Designing a minibinder against a Xanthomonadaceae 2'-5' RNA ligase

The binder covers a surface of the 2'-5' RNA ligase from Xanthomonadaceae where strands and loops meet short stretches of helix. Lysine and arginine side chains lie there alongside small residues and exposed backbone.

Target sequence, possibly one domain of the protein: MRPVFDQTLILPIPPDCWAPPTAPITVAGIALMPKPELHITLIGRALGAELQATFGLAVAAGMVSKAFAAGDWSFARSGRYLLLRKTDPAGIAHSIIELITLPAMAAFHTALGRHLGRQLPVPPAHVTLYTAGRDNGIGVASPRRLRALTQRPVSAAELEATPAPAAG

Starting binder, 85 residues: KIIYEFKINSGDDDFDFDIDEDDIHALVALLKARFGGIAAAKPIEEEVDGKKQKFLLLIFKDGSKTLFDLDKVKTEDGKLYLEEV

In silico complex, binder last:
Amino acid sequence: MRPVFDQTLILPIPPDCWAPPTAPITVAGIALMPKPELHITLIGRALGAELQATFGLAVAAGMVSKAFAAGDWSFARSGRYLLLRKTDPAGIAHSIIELITLPAMAAFHTALGRHLGRQLPVPPAHVTLYTAGRDNGIGVASPRRLRALTQRPVSAAELEATPAPAAG
Amino acid sequence: KIIYEFKINSGDDDFDFDIDEDDIHALVALLKARFGGIAAAKPIEEEVDGKKQKFLLLIFKDGSKTLFDLDKVKTEDGKLYLEEV
Repeated sequence: MRPVFDQTLILPIPPDCWAPPTAPITVAGIALMPKPELHITLIGRALGAELQATFGLAVAAGMVSKAFAAGDWSFARSGRYLLLRKTDPAGIAHSIIELITLPAMAAFHTALGRHLGRQLPVPPAHVTLYTAGRDNGIGVASPRRLRALTQRPVSAAELEATPAPAAG
Repeated sequence: KIIYEFKINSGDDDFDFDIDEDDIHALVALLKARFGGIAAAKPIEEEVDGKKQKFLLLIFKDGSKTLFDLDKVKTEDGKLYLEEV
């Protein structure tokens, strides 16, 4: 399947490859809602905006398609989970992510960096499993951002804990 | 106050950049597409009322300068808003 760049790029994960969680959970006293579909973000909104503003959508899409086609997008789950925390004006958002191994990510961003004339950070490959405070995930565009956003690791046992009593 | 609006697509993740690492590249690209004559773009940090505040300084080829408040960057309904100081 060939994903389409429209200022962002995601790689959807079929549910029969990796079944999304179906029930809310409580971790660290935080009630989190399950993500109904799983995906890997290859180009987040900031990098996508940079590419589109620099080259225009059509040229950027061609660059992205070529860089994507050069990679093998196989991935492996790591079983490492992180609780992320981000404070924004609307309040505190949380997510639980699983880190993954995605070998094509580095070469993909190297290729895009050559077009932009700079070395791009390589986003840590991950999948968002749960969110709180908002429906969309917390963007993780670099290893430094991941470190700044990480509240703590989460064990697999915590993900099997009793679901949060829903507020309705 | 002058607030500039830029069309961006919605996405699953928020509009994330790391101004502490001078990762303002998307904002600079949007500004360059909107305005001609930009000679330099520099992130700066100042203390205002006891708080660290971050700004983006644009310097134009004619010598004029414009300052944007990076702490007020906002995305809503497929748009990005950037406020001039």

All structures and binding outcomes here were estimated by computation, and none was measured.

At the start, an aspartate-rich binder loop lay near target K35, K86 and R145, while the binder's first helix rested on target A46, E50 and R118. Each variant added binder mutations to the best design so far, the incumbent, and was compared with it. Mutations came in pairs, so their separate effects can only be inferred.

Variant 1 was D18Y+L30Y. Loop residue D18 lay against target R144 and R145, forming a salt bridge with R144, and helix residue L30 grazed target A49 and A53. The pair ranked far worse, and no reliable binding pose emerged. Losing a charge beside the arginines or crowding the alanines with a ring could each have been responsible.

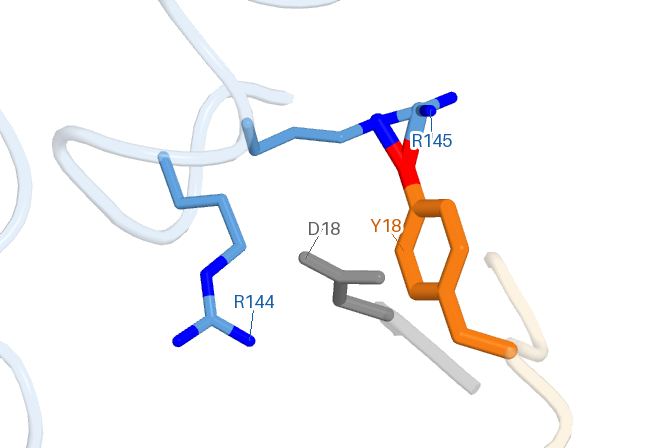
D18Y near target R144 and R145, with the old side chain gray, the new one orange and target residues blue. Dashes in these pictures mark polar contacts in a single prediction; only those that persist from model to model count as bonds in the text.

Variant 2 combined D16E+A29L. In the loop, D16 touched target G139, hydrogen-bonded to the A141 backbone and paired with R145. On the helix, A29 sat against target E50. Predicted affinity was much lower, and the binder could not be placed with confidence. Glutamate keeps the charge, which suggests a problem with its extra length or with leucine's bulk.

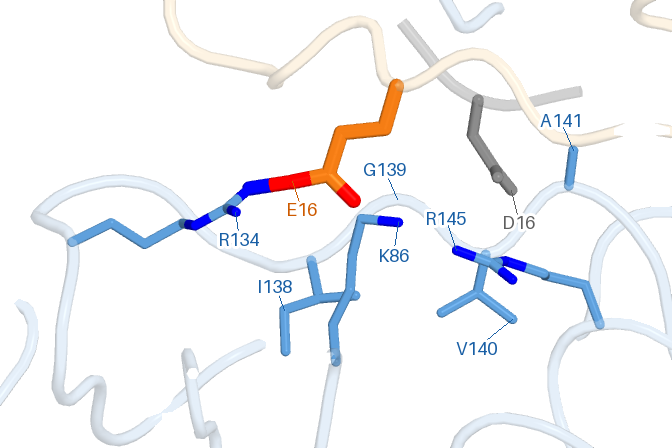
D16E with target K86, R134, I138 to A141 and R145.

Variant 3, F15Y+D16L, changed D16 together with its loop neighbor F15, which rested on target R45, A46 and A49. The modelled interaction got weaker, and the pose was uncertain. Leucine can make neither the salt bridge nor the side-chain hydrogen bond of D16, a plausible cost, though tyrosine's hydroxyl may also have contributed.

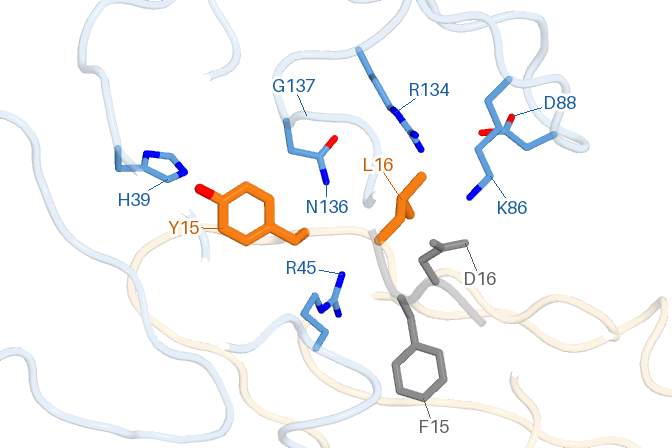
F15Y+D16L, laid onto the incumbent's pose, with target H39, R45, K86, D88, R134, N136 and G137.

Variant 4 introduced F17E+E21Q. Loop residue F17 only brushed target R145, while helix residue E21 formed a salt bridge with target R144. This design ranked much worse and had no dependable pose. Net charge was unchanged, so the location of the acid may have mattered, or the ring may have helped shape the loop.

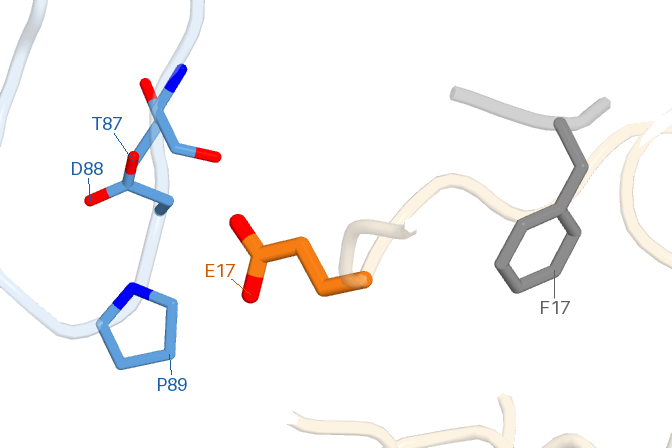
F17E, laid onto the incumbent's pose, with target T87, D88 and P89.

Variant 5 carried K7R+D13Y. K7, on the first strand, made slight contact with target Q7. Loop residue D13 hydrogen-bonded to target T41, bonded through its backbone to R45, and touched I138 and G139. Predicted affinity fell sharply, leaving no trustworthy pose. Exchanging a small, well-connected acid for a large ring seems a likelier cause than the conservative K7R.

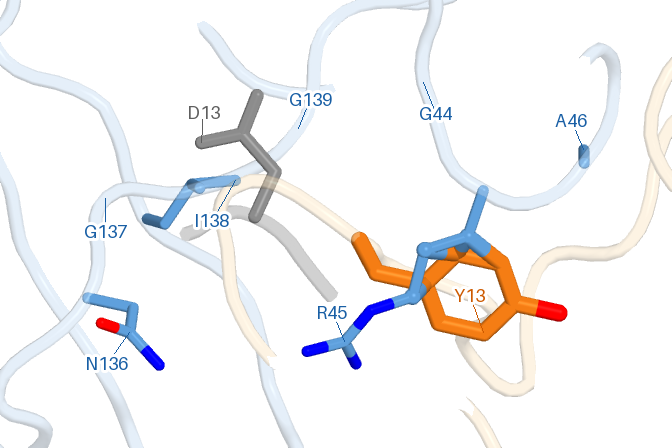
D13Y with target G44 to A46 and N136 to G139.

Variant 6 was D16Q+A26R, altering the aspartate paired with target R145 and a helix alanine lying against target A46. The modelled interaction became far weaker, with no clear placement of the binder. Glutamine removed a negative charge and arginine added a bulky positive one, both probably unwelcome on a basic surface. The starting design remained the incumbent.

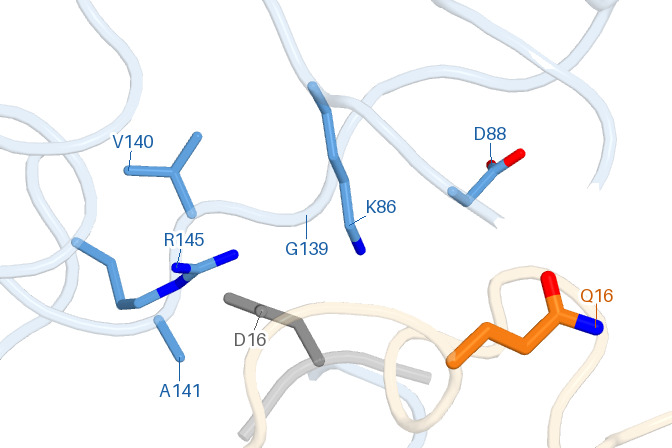
D16Q, laid onto the incumbent's pose, with target K86, D88, G139 to A141 and R145.

Variant 7 made two loop mutations, N9A+G78D. N9 hydrogen-bonded to target D6, touched Q7, and bonded through its backbone to Q7 and R45. G78 had no lasting target contact. The variant ranked better and became the incumbent. A9 gave up D6 but kept the other contacts, so the backbone may be what counts here. D78 stayed off the target, but the backbone of binder D77 gained a hydrogen bond to target R45. Binder D14 lost its bond to target G139, and D20 its salt bridge to target R144, so the contacts only partly explain the gain.

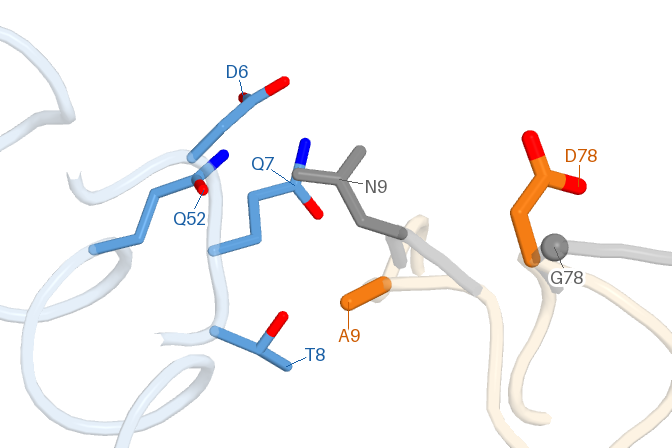
N9A+G78D with target D6, Q7, T8 and Q52.

Variant 8 tested F15W+H25Q. In the new incumbent, F15 just reached target K86, and helix residue H25 leaned on target R118. Predicted affinity was far lower. The binder shifted, putting W15 on target R45, A46 and A49, while Q25 stayed against R118. Binder D12 gained contact with target H39, and L30 with target A49, but D77 lost its bond to target R45. The larger ring may have favored a poorer pose despite the added packing.

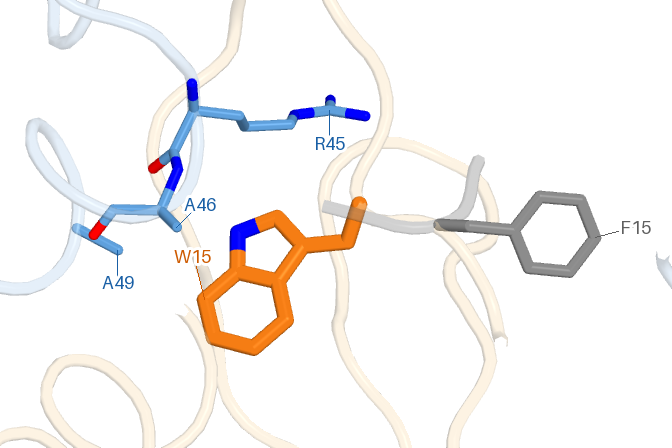
F15W with target R45, A46 and A49, the old binder laid onto the new pose.

Variant 9 paired D14N+A33I. Loop residue D14 sat close to the like-charged target D88, and helix residue A33 touched target A53. It ranked far worse, without a convincing pose. Any relief of repulsion was evidently insufficient. Branched isoleucine may have pushed the helix away, or the loop may have needed its charge.

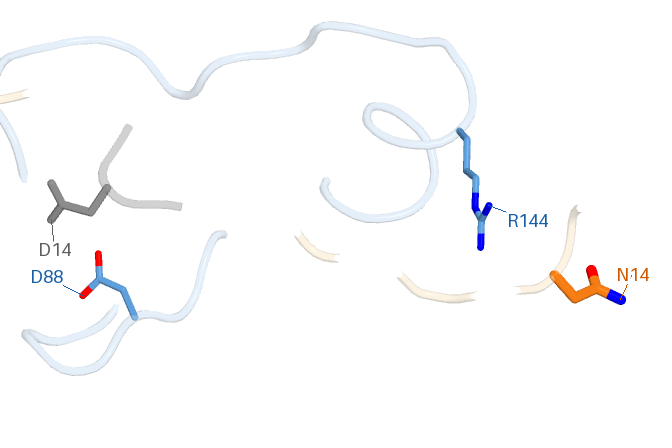
D14N, laid onto the incumbent's pose, with target D88 and R144.

Variant 10 was D22E+T66K. Helix residue D22 skimmed target P121, and T66, on the fourth strand, had no steady partner on the target. The modelled interaction got stronger, and both mutations were carried forward. E22 now packed against target P121, binder D23 gained a salt bridge to target R145, and K66 remained outside the interface. Glutamate's longer reach is the simplest explanation, although an indirect effect of K66 is possible.

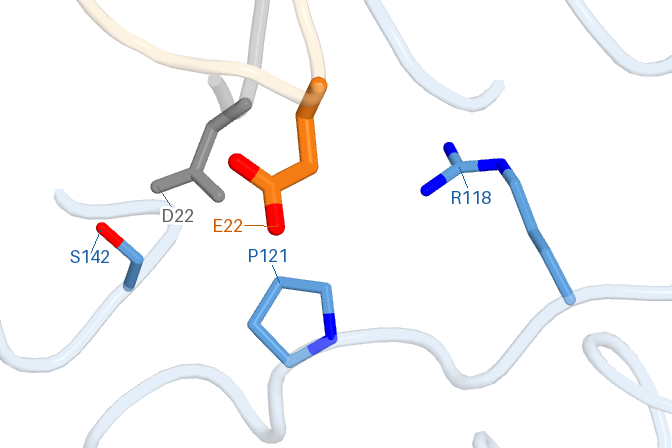
D22E with target R118, P121 and S142.

Variant 11 brought in I8T+A29T. Loop residue I8 lightly touched target Q7, R45 and A49, while A29 still lay on target E50. Predicted affinity dropped steeply, and the pose could not be established. Together with A29L, this hints that position 29 has little spare room, though a polar residue at position 8 could also have been costly.

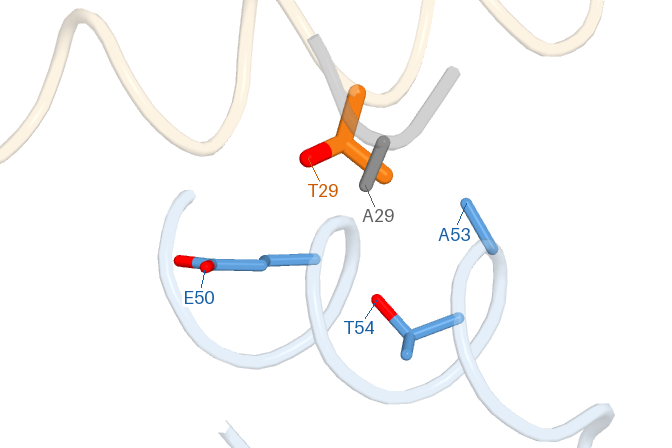
A29T with target E50, A53 and T54.

Variant 12 changed the helix with D23A+A26F. D23 held the salt bridge to target R145, and A26 sat on target A46. The result ranked worse. A23 lost touch with the target, F26 spread across target A46 and E50, and binder H25 lost a hydrogen bond to target R118. The ring's extra contact apparently did not repay the lost polar interactions.

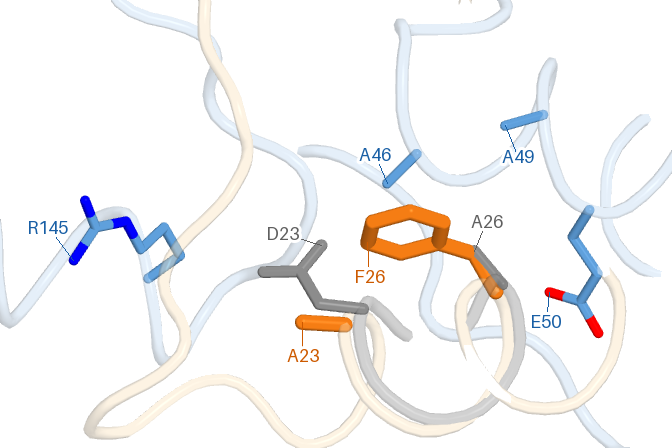
D23A+A26F with target A46, A49, E50 and R145.

Variant 13 was D13I+D20E, both in the loop. D13 touched target G139 and bonded through its backbone to R45, while D20 paired with target R145. The modelled interaction weakened. I13 kept only a faint contact with G139, whereas E20 formed a salt bridge with target R144 and still lay against R145. Because position 20 retained a charge partner, D13I is the stronger suspect.

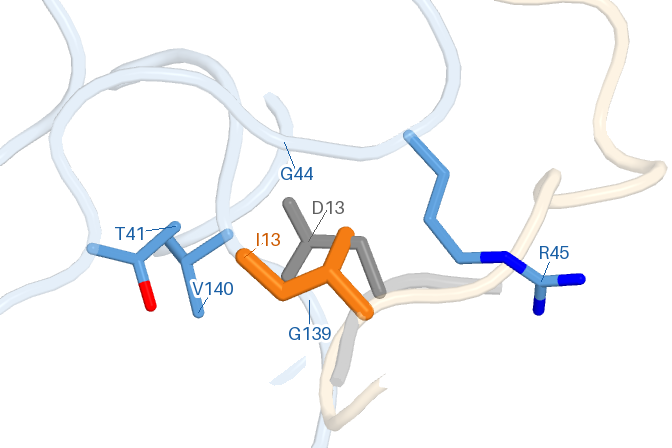
D13I with target T41, G44, R45, G139 and V140.

Variant 14 combined K1S+D23E. Terminal K1 made no steady target contact, and D23 was paired with target R145. Predicted affinity was higher, making this the incumbent. S1 stayed clear of the target, while E23 kept the salt bridge and added packing on target A46. Binder D13 gained a salt bridge to target K35 and contact with H39, and binder D16 a hydrogen bond to the target's G139 backbone. The longer acid may have let the helix and loop settle together.

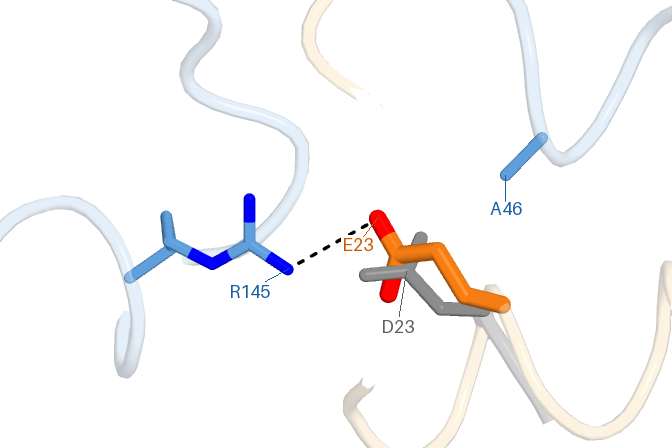
D23E with target A46 and R145.

Variant 15 tried I8L+V28A. I8 still grazed target Q7, R45 and A49, and helix residue V28 had no persistent target contact. The ranking was essentially unchanged, so the incumbent stayed. L8 packed on target R45, and A28 remained off the interface. Binder D18 gained a salt bridge to target R145 as E23 lost its own, and D13 let go of target K35 and H39. Gains and losses may have cancelled.

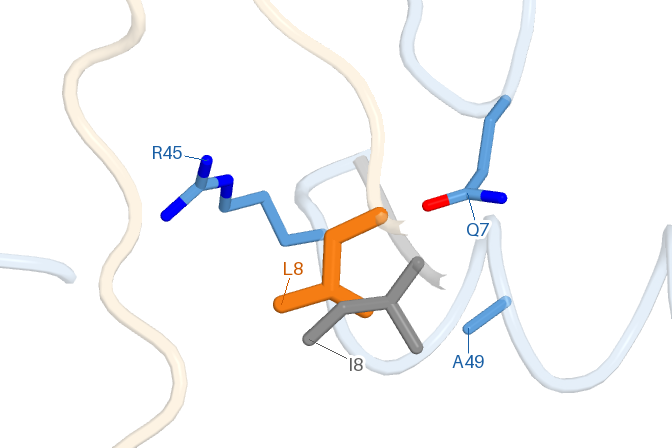
I8L with target Q7, R45 and A49.

Variant 16 was F17V+E22D. F17 now rested on target R45 and A46. E22 touched target P121 and paired with R118, despite lying near the like-charged E50. This variant ranked worse. The pose moved, leaving V17 on target P89 and D22 only brushing target A46, A141 and R145. Binder D16 gained a salt bridge to target R145, but D13 lost target K35 and H39. The result agrees with variant 10 in suggesting that position 22 benefits from length, though the ring was removed too.

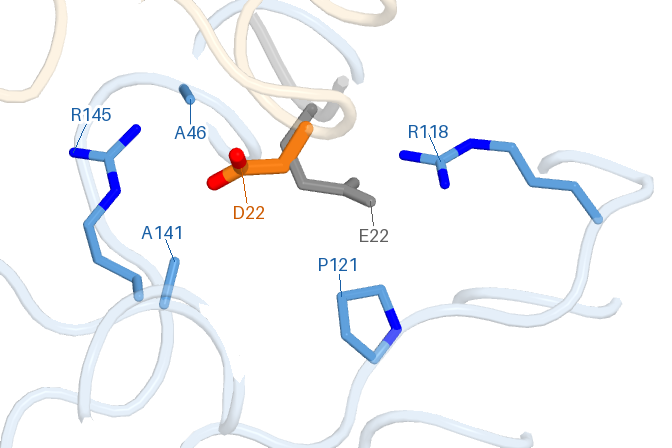
E22D with target A46, R118, P121, A141 and R145.

Variant 17 carried D13K+F17Y. D13 paired with target K35, touched H39 and N136, and hydrogen-bonded to the G137 backbone, while F17 lay on target R45 and A46. Predicted affinity went down. In a shifted pose, K13 made only a backbone hydrogen bond to target R45, and Y17 moved to target D88 and P89. Binder F15 traded target T41 and G44 for A46, and D16 lost its packing on target K86. Reversing the charge beside K35 probably helped dislodge the loop.

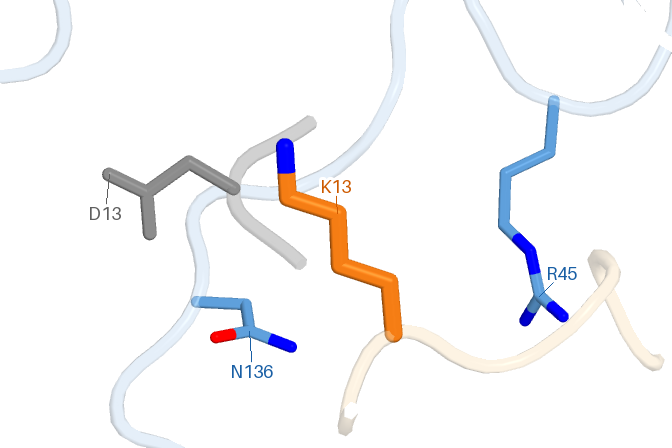
D13K with target R45 and N136, the old binder laid onto the new pose.

The best design overall was variant 14, carrying K1S+N9A+D22E+D23E+T66K+G78D. It ranked far better than the start, and its interface was predicted with confidence.

Final sequence: SIIYEFKIASGDDDFDFDIDEEEIHALVALLKARFGGIAAAKPIEEEVDGKKQKFLLLIFKDGSKKLFDLDKVKTEDDKLYLEEV

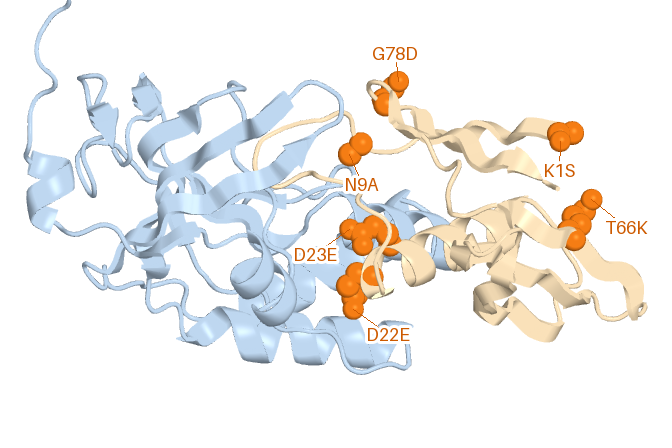
The final complex, with the target pale blue, the binder pale orange and side chains that differ from the start as orange spheres.

For this target, the predictions favor acids placed to meet its basic residues. In the final binder's loop, D13 paired with target K35, D16 with K86 and R134, D18 with K86, and D20 with R144 and R145. On the helix, the longer glutamate was favored, with E22 reaching target R118 and P121, and E23 reaching R145 and A46.

The predictions also favor phenylalanine at binder positions 15 and 17, around target R45, and alanine at 26, 29 and 33, facing target A46, E50 and A53. Binder H25 hydrogen-bonded to target R118, and L30 packed on A53. Binder A9 held target Q7 and R45 through its backbone, so a small side chain sufficed, and the backbone of D77 also bonded to R45.

The changes to avoid are replacing binder D13 or D16, swapping either phenylalanine, removing the interface acids and enlarging the helix alanines. Every variant with such a change ranked worse, although each also carried a second mutation.